The target is the ribosomal subunit interface protein from Burkholderiales.

Target sequence: MHIEVHTTHQITSQESLKAEVAGMVEHTLKRFAEQVSGVAVHLDDENGAKGGVDDIRCTIEARVIGQQVLAVTEHAASVAQAAQGAAAKLSRSLDSALGRQLAKQRSAPGLGELSATLD

Starting minibinder sequence: SEEREREIEDLIEMAENLYIVREIILKKMKRLRENPSEELEKDIKEMVAMYIDQMKDFEERLRAL

Folding the sequences together gives this model.
Amino acid sequence: MHIEVHTTHQITSQESLKAEVAGMVEHTLKRFAEQVSGVAVHLDDENGAKGGVDDIRCTIEARVIGQQVLAVTEHAASVAQAAQGAAAKLSRSLDSALGRQLAKQRSAPGLGELSATLD
Amino acid sequence: SEEREREIEDLIEMAENLYIVREIILKKMKRLRENPSEELEKDIKEMVAMYIDQMKDFEERLRAL
């Protein structure tokens, strides 16, 4: 699974922070490694908005085999919290999307036998 | 029904997903404007194609309610 981490100039970004985020996301999505070909993580600090509050936004886009893209956004007080929340949201979205794909495969002739064991 | 309510909830999640994908496409187009790249252009075209296909799936499922 290939993971890229991008930060805006407003986040003081060090290589260790990017590595920490990539590792966290990879760990959460590990069980989907055969279905997800690429992941891009975007971190933005919404701090400095007019009358704003410190707020980190993490957006994750995932390329799912079968020509599907899933994306989630999470806001939190820290980079770690935003990344963890976004990864958890993405994991849930992947469960739903892959569950629907398996249900469709049950309708296909050659896969009916295998799908029955997955019910 | 419970099945209909679950499908509506799934469609809401799908719509939220597609909204975020659309926002990502916009950001990539702005990057392309400032730093043209064939790799980025290809990435955008692929994402737009996936977005369109997923919107068609959304419409089909909405119609089936």

All structures and all effects of sequence changes described here are computed predictions, not measurements.

## Mutant 1: position 28

The binder change p.Lys28Tyr replaces a first-helix lysine that forms a salt bridge with target Glu61 and lies near target Arg63. The modelled interface deteriorates sharply, and the starting design remains the parent sequence. The mutant cannot be placed reliably on the target. The likely cause is loss of the charge pair, although the bulky ring may contribute.

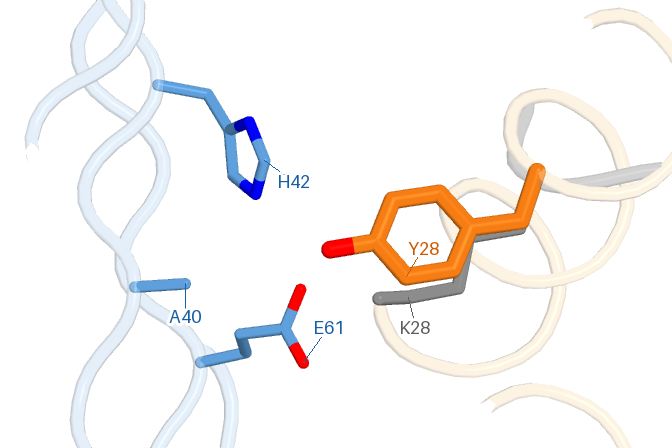
The p.Lys28Tyr mutant is laid onto the parent's pose near target Ala40, His42 and Glu61, with the old side chain gray, the new one orange and target residues blue. In every panel, a dashed line is a polar contact in that particular model; only those that persist from model to model count as bonds in the text.

## Mutant 2: positions 24 and 54

This mutant combines p.Ile24Ser and p.Gln54Asn. Binder Ile24 rests against target Thr59 and Glu61, while Gln54, on the second helix, contacts target Gln68 and Val69 and hydrogen-bonds to the latter's backbone. The pair is predicted to weaken binding greatly and is dropped. No dependable binding arrangement emerges. Serine offers little nonpolar surface and asparagine may not reach the backbone, but their effects cannot be separated.

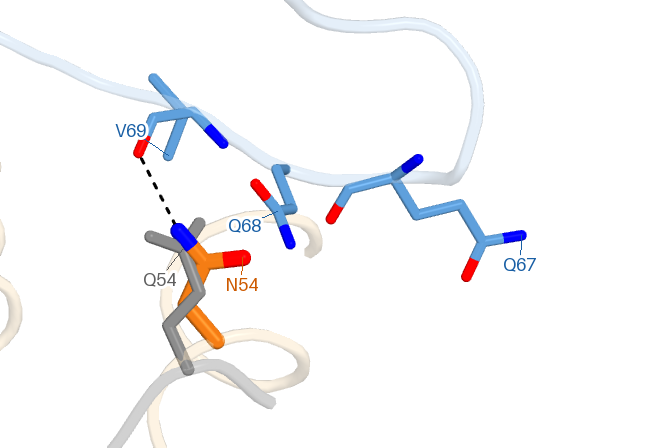
The change p.Gln54Asn is shown with target Gln67, Gln68 and Val69.

## Mutant 3: positions 20 and 54

Here p.Ile20Met alters a first-helix residue lying against target Ala71 and Val72, and p.Gln54Phe replaces the glutamine bonded to the backbone of target Val69. The combination is computed to be highly unfavorable, so the parent sequence stands. The binder's position becomes uncertain. Phenylalanine cannot supply the side-chain hydrogen bond, and flexible methionine may fit less snugly than isoleucine; either could be responsible.

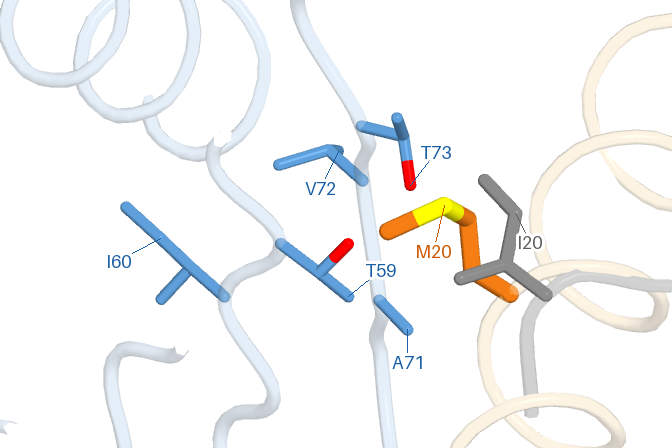
Overlaid on the parent's pose, p.Ile20Met appears among target Thr59, Ile60, Ala71, Val72 and Thr73.

## Mutant 4: position 50

On the binder's second helix, p.Met50Ile replaces a methionine that spans target Arg63, Gln67, Gln68 and Val69. This change is predicted to impair binding, and the mutant is set aside. The isoleucine keeps target Gln68 and Val69 but loses Arg63 and Gln67, suggesting that a shorter, branched side chain covers this patch less fully.

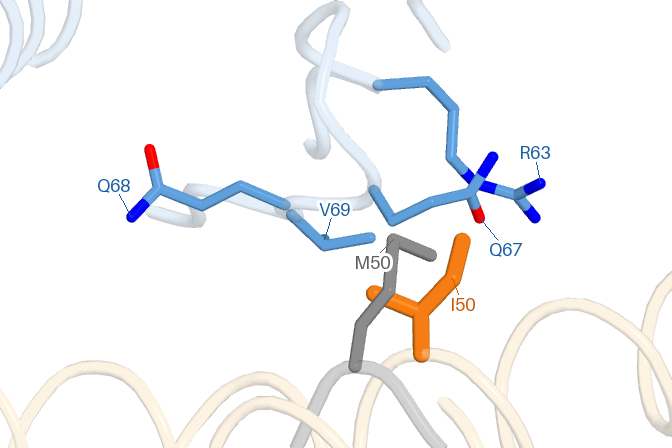
Target Arg63, Gln67, Gln68 and Val69 are drawn around p.Met50Ile.

## Mutant 5: positions 23 and 28

The changes p.Glu23Ile and p.Lys28Gln both affect salt bridges, from binder Glu23 to target Arg57 and from binder Lys28 to target Glu61. The modelled interface deteriorates severely, and neither change is kept. No trustworthy complex is predicted. Losing the lysine's charge would fit mutant 1, but the other bridge goes at the same time and may share the blame.

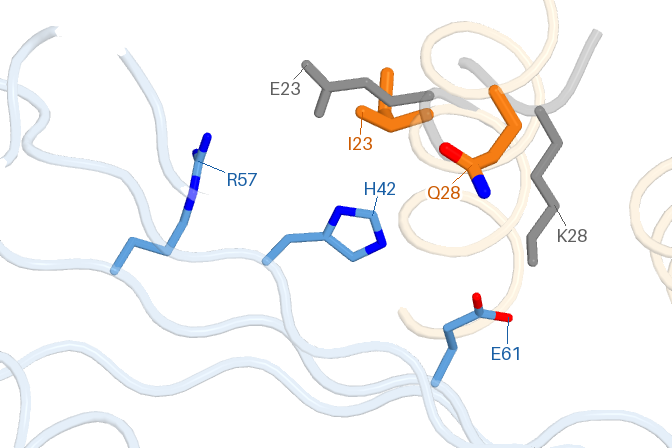
The changes p.Lys28Gln and p.Glu23Ile are shown with target His42, Arg57 and Glu61.

## Mutant 6: position 10

Early in the binder's first helix, p.Asp10Ser replaces an aspartate that only grazes target Arg100. Predicted binding is essentially unchanged, and the parent sequence is retained. The serine does form a hydrogen bond to that arginine. Such a bond at the edge of an interface probably gains little, because water can satisfy the same groups.

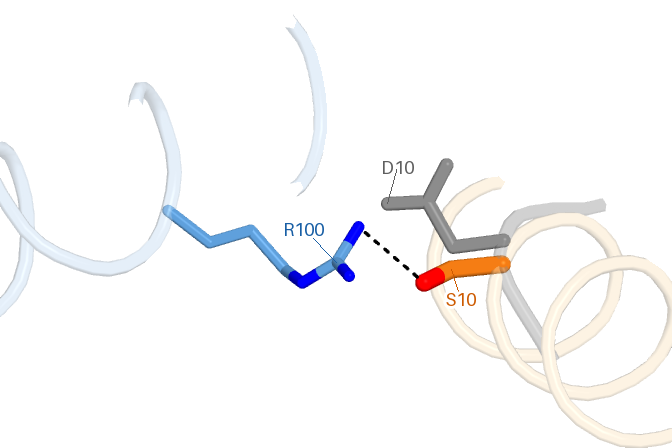
The change p.Asp10Ser appears beside target Arg100.

## Mutant 7: position 17

With p.Asn17Ile, the binder exchanges a first-helix asparagine that hydrogen-bonds to the backbone of target Val69 and Ala71 and touches Leu70 between them. The change is computed to be strongly unfavorable and is discarded. The mutant has no well-defined placement. An asparagine amide can both donate and accept hydrogen bonds along an exposed strand edge, whereas isoleucine would presumably cover those backbone groups without satisfying them.

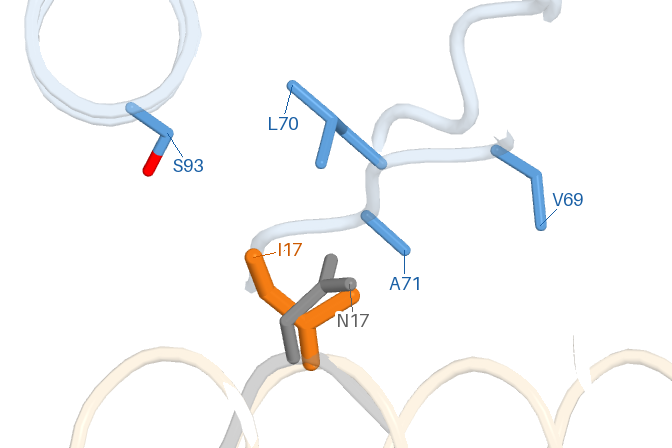
The p.Asn17Ile mutant is superimposed on the parent's pose, with target Val69, Leu70, Ala71 and Ser93.

## Mutant 8: position 13

The change p.Glu13Asp shortens a first-helix glutamate in marginal contact with target Ser96. It is computed to be about neutral, and the parent sequence keeps its glutamate. The aspartate makes no consistent contact with the target, so the original touch appears to contribute little in this background.

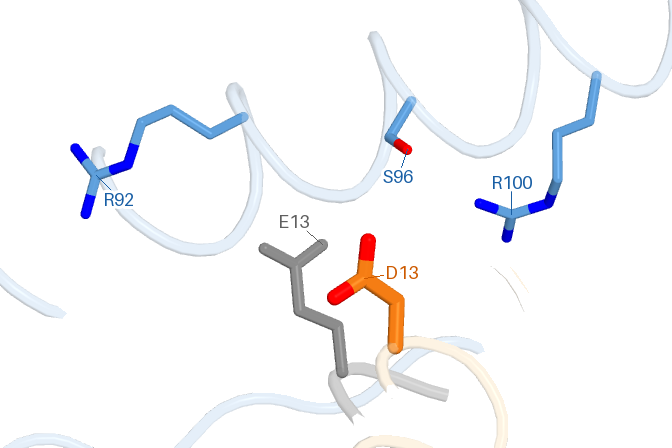
Target Arg92, Ser96 and Arg100 are shown near p.Glu13Asp.

## Mutant 9: positions 28 and 54

This mutant carries p.Lys28His, at the salt bridge to target Glu61, and p.Gln54Ile, at the contact with target Gln68 and Val69. Together they are predicted to impair binding severely, leaving the parent sequence in place. The model finds no reliable docking. Histidine is shorter than lysine and mostly uncharged, and isoleucine has no amide, so either polar interaction could be the critical loss.

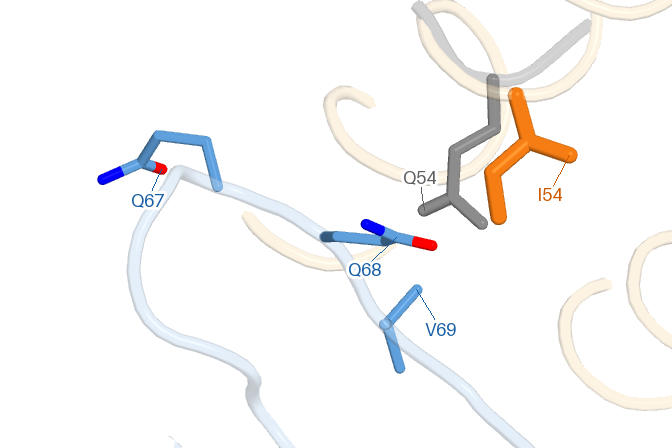
Laid onto the parent's pose, p.Gln54Ile is seen with target Gln67, Gln68 and Val69.

## Mutant 10: positions 27 and 50

Here p.Lys27Met accompanies p.Met50Ile. Binder Lys27 sits near the similarly charged target Arg57, and binder Met50 covers target Arg63 and Gln67 through Val69. The modelled interface improves, and this mutant becomes the parent sequence.

Binder Met27 now lies against target His42, and Ile50 contacts target Arg63, Gln68 and Val69, while binder Gln54 loses its packing with target Gln68. Because p.Met50Ile alone is computed to be unfavorable, the gain points to p.Lys27Met. It probably relieves charge repulsion while adding a nonpolar contact with the histidine ring.

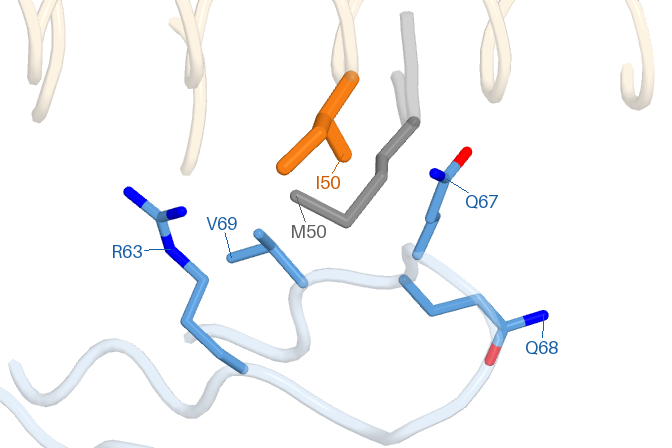
The p.Met50Ile change of this mutant is shown with target Arg63, Gln67, Gln68 and Val69.

## Mutant 11: position 10

In the new parent sequence, p.Asp10Ile replaces the aspartate that lightly brushes target Arg100. The change is predicted to strengthen binding and is carried forward. Binder Ile10 packs against the arginine, and binder Glu13 gains a hydrogen bond to target Ser96. Serine also removes the charge but shows no benefit in the earlier background, so the advantage plausibly comes from nonpolar contact with arginine's long side chain.

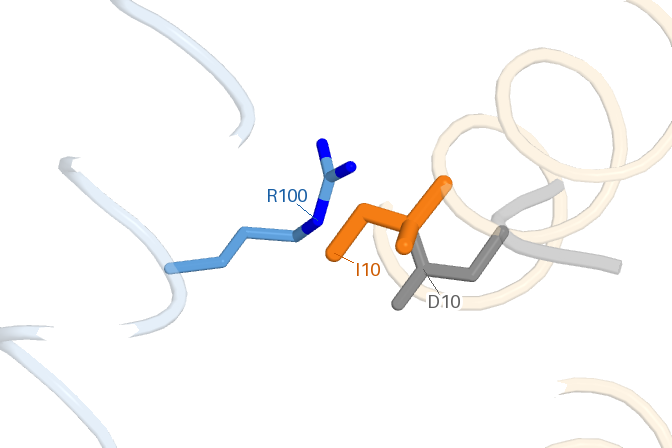
The change p.Asp10Ile is drawn next to target Arg100.

## Mutant 12: position 46

On the second helix, p.Glu46Asp shortens a binder glutamate that forms a salt bridge with target Arg63. The modelled interface holds about level, and the change is not adopted. The aspartate scarcely reaches the arginine. This bridge seems dispensable, perhaps because binder Asp43 also pairs with the same residue.

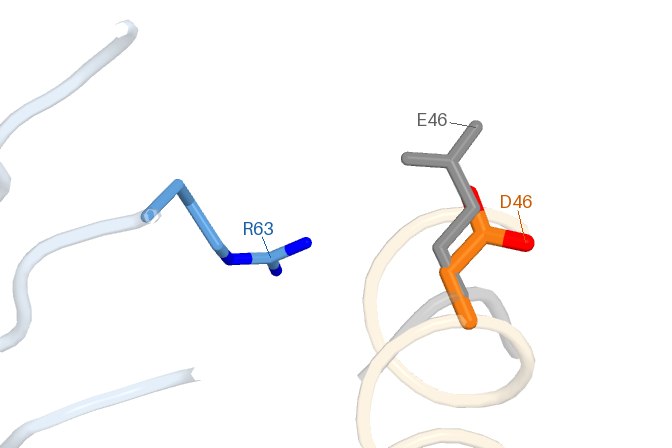
Target Arg63 is shown alongside p.Glu46Asp.

## Mutant 13: positions 36 and 57

The changes p.Pro36Gly, in the binder's loop, and p.Asp57Glu, on its second helix, involve residues with no stable target contact. They make no appreciable difference to predicted binding, and the parent sequence stays. Neither new residue engages the target, which probably explains the tolerance.

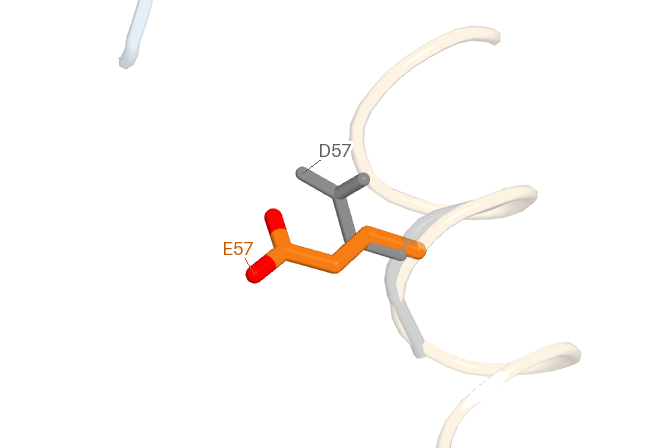
The change p.Asp57Glu is shown with no target residue close enough to draw.

## Mutant 14: position 43

The change p.Asp43Tyr replaces a second-helix aspartate that pairs with target Arg63 while lying near the like charge of target Glu61. It is predicted to weaken binding substantially and is rejected. The tyrosine hydrogen-bonds to target Glu61 and leans on Arg63, but the salt bridge is gone. Binder Arg31 also loses a hydrogen bond to target His42, and binder Lys28 is no longer near target Arg63. The new contacts apparently cannot compensate for a disturbed polar network.

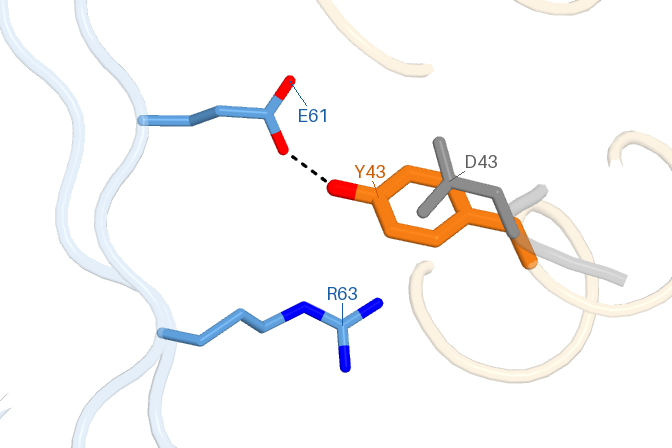
The change p.Asp43Tyr appears with target Glu61 and Arg63.

## Mutant 15: position 43

At the same binder site, p.Asp43Glu lengthens the partner of target Arg63 by one methylene group. The change is computed to be unfavorable, so aspartate stays. The glutamate remains near target Glu61 but loses the salt bridge. Binder Met47 also leaves target Val69, and binder Lys28 again parts from target Arg63. Negative charge alone seems insufficient without the right reach.

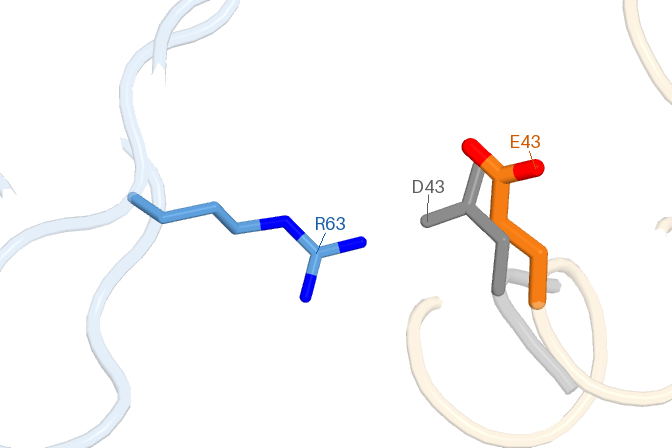
The change p.Asp43Glu is pictured with target Arg63.

## Mutant 16: position 24

With p.Ile24Met, an unbranched side chain replaces the binder isoleucine seated on target Thr59 and Glu61. The modelled interface deteriorates markedly, and the parent sequence is kept. The methionine retains both contacts and adds target His42, while binder Met47 loses target Val69. These contacts do not readily explain so large an effect, though the longer side chain may disturb how the helices sit.

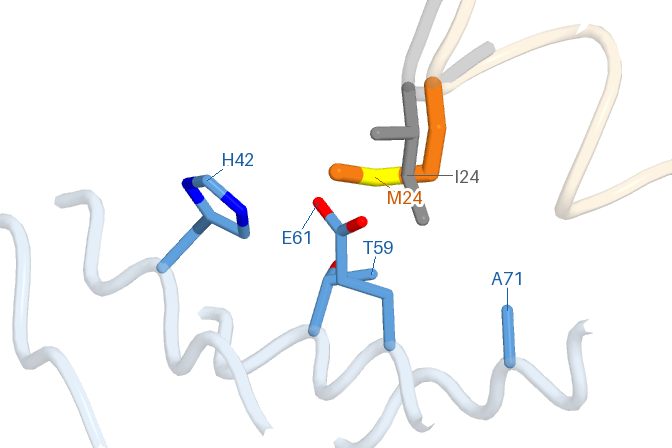
Target His42, Thr59, Glu61 and Ala71 are drawn around p.Ile24Met.

## Mutant 17: positions 28 and 54

The changes p.Lys28Ala and p.Gln54Val put small nonpolar residues where the binder pairs with target Glu61 and hydrogen-bonds to the backbone of target Val69. They are predicted to impair binding greatly and are not retained. No convincing placement remains. Neither replacement is bulky, which suggests lost polar interactions more than crowding, although each change's share is unknown.

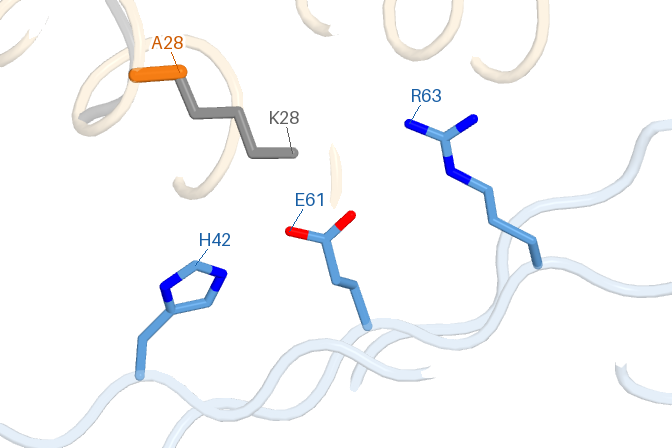
Superimposed on the parent's pose, p.Lys28Ala is shown with target His42, Glu61 and Arg63.

## The resulting design and the target's preferences

The best design is mutant 11, which carries p.Asp10Ile, p.Lys27Met and p.Met50Ile. Its interface is modelled with confidence and is computed to be far more favorable than the starting one.

Final sequence: SEEREREIEILIEMAENLYIVREIILMKMKRLRENPSEELEKDIKEMVAIYIDQMKDFEERLRAL

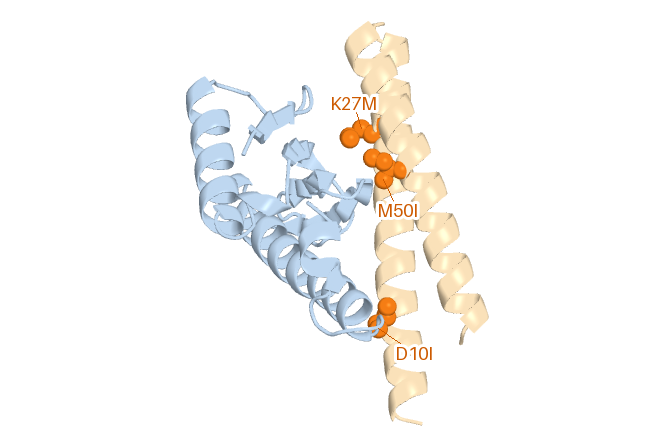
The whole final complex has the target in pale blue and the binder in pale orange, with side chains that differ from the start as orange spheres.

The predictions favor a binder that meets the target strand at Val69 to Ala71 with side-chain amides. Binder Asn17 has the clearest support. Gln54 probably helps too, but it is only ever changed alongside another residue. Around these, binder Ile20, Val21, Ile24, Met47 and Ile50 supply nonpolar packing. Position 24 prefers isoleucine to methionine, whereas isoleucine at 50 has no demonstrated advantage, and Met50 together with Met27 remains untested.

Near target Glu61 and Arg63, the predictions favor well-placed opposite charges, namely lysine at binder position 28 and aspartate at 43. The computed gains come from nonpolar side chains at binder position 27, against target His42, and position 10, against target Arg100. Binder positions 13, 36, 46 and 57 tolerate the changes tried.

The modelled results argue against a positive charge near target Arg57, nonpolar replacements for the backbone-binding amides, removal of binder Lys28, and longer side chains at binder positions 24 and 43. They also caution against judging a change by its new contacts, since a mutant can gain some while its predicted binding stays level or weakens.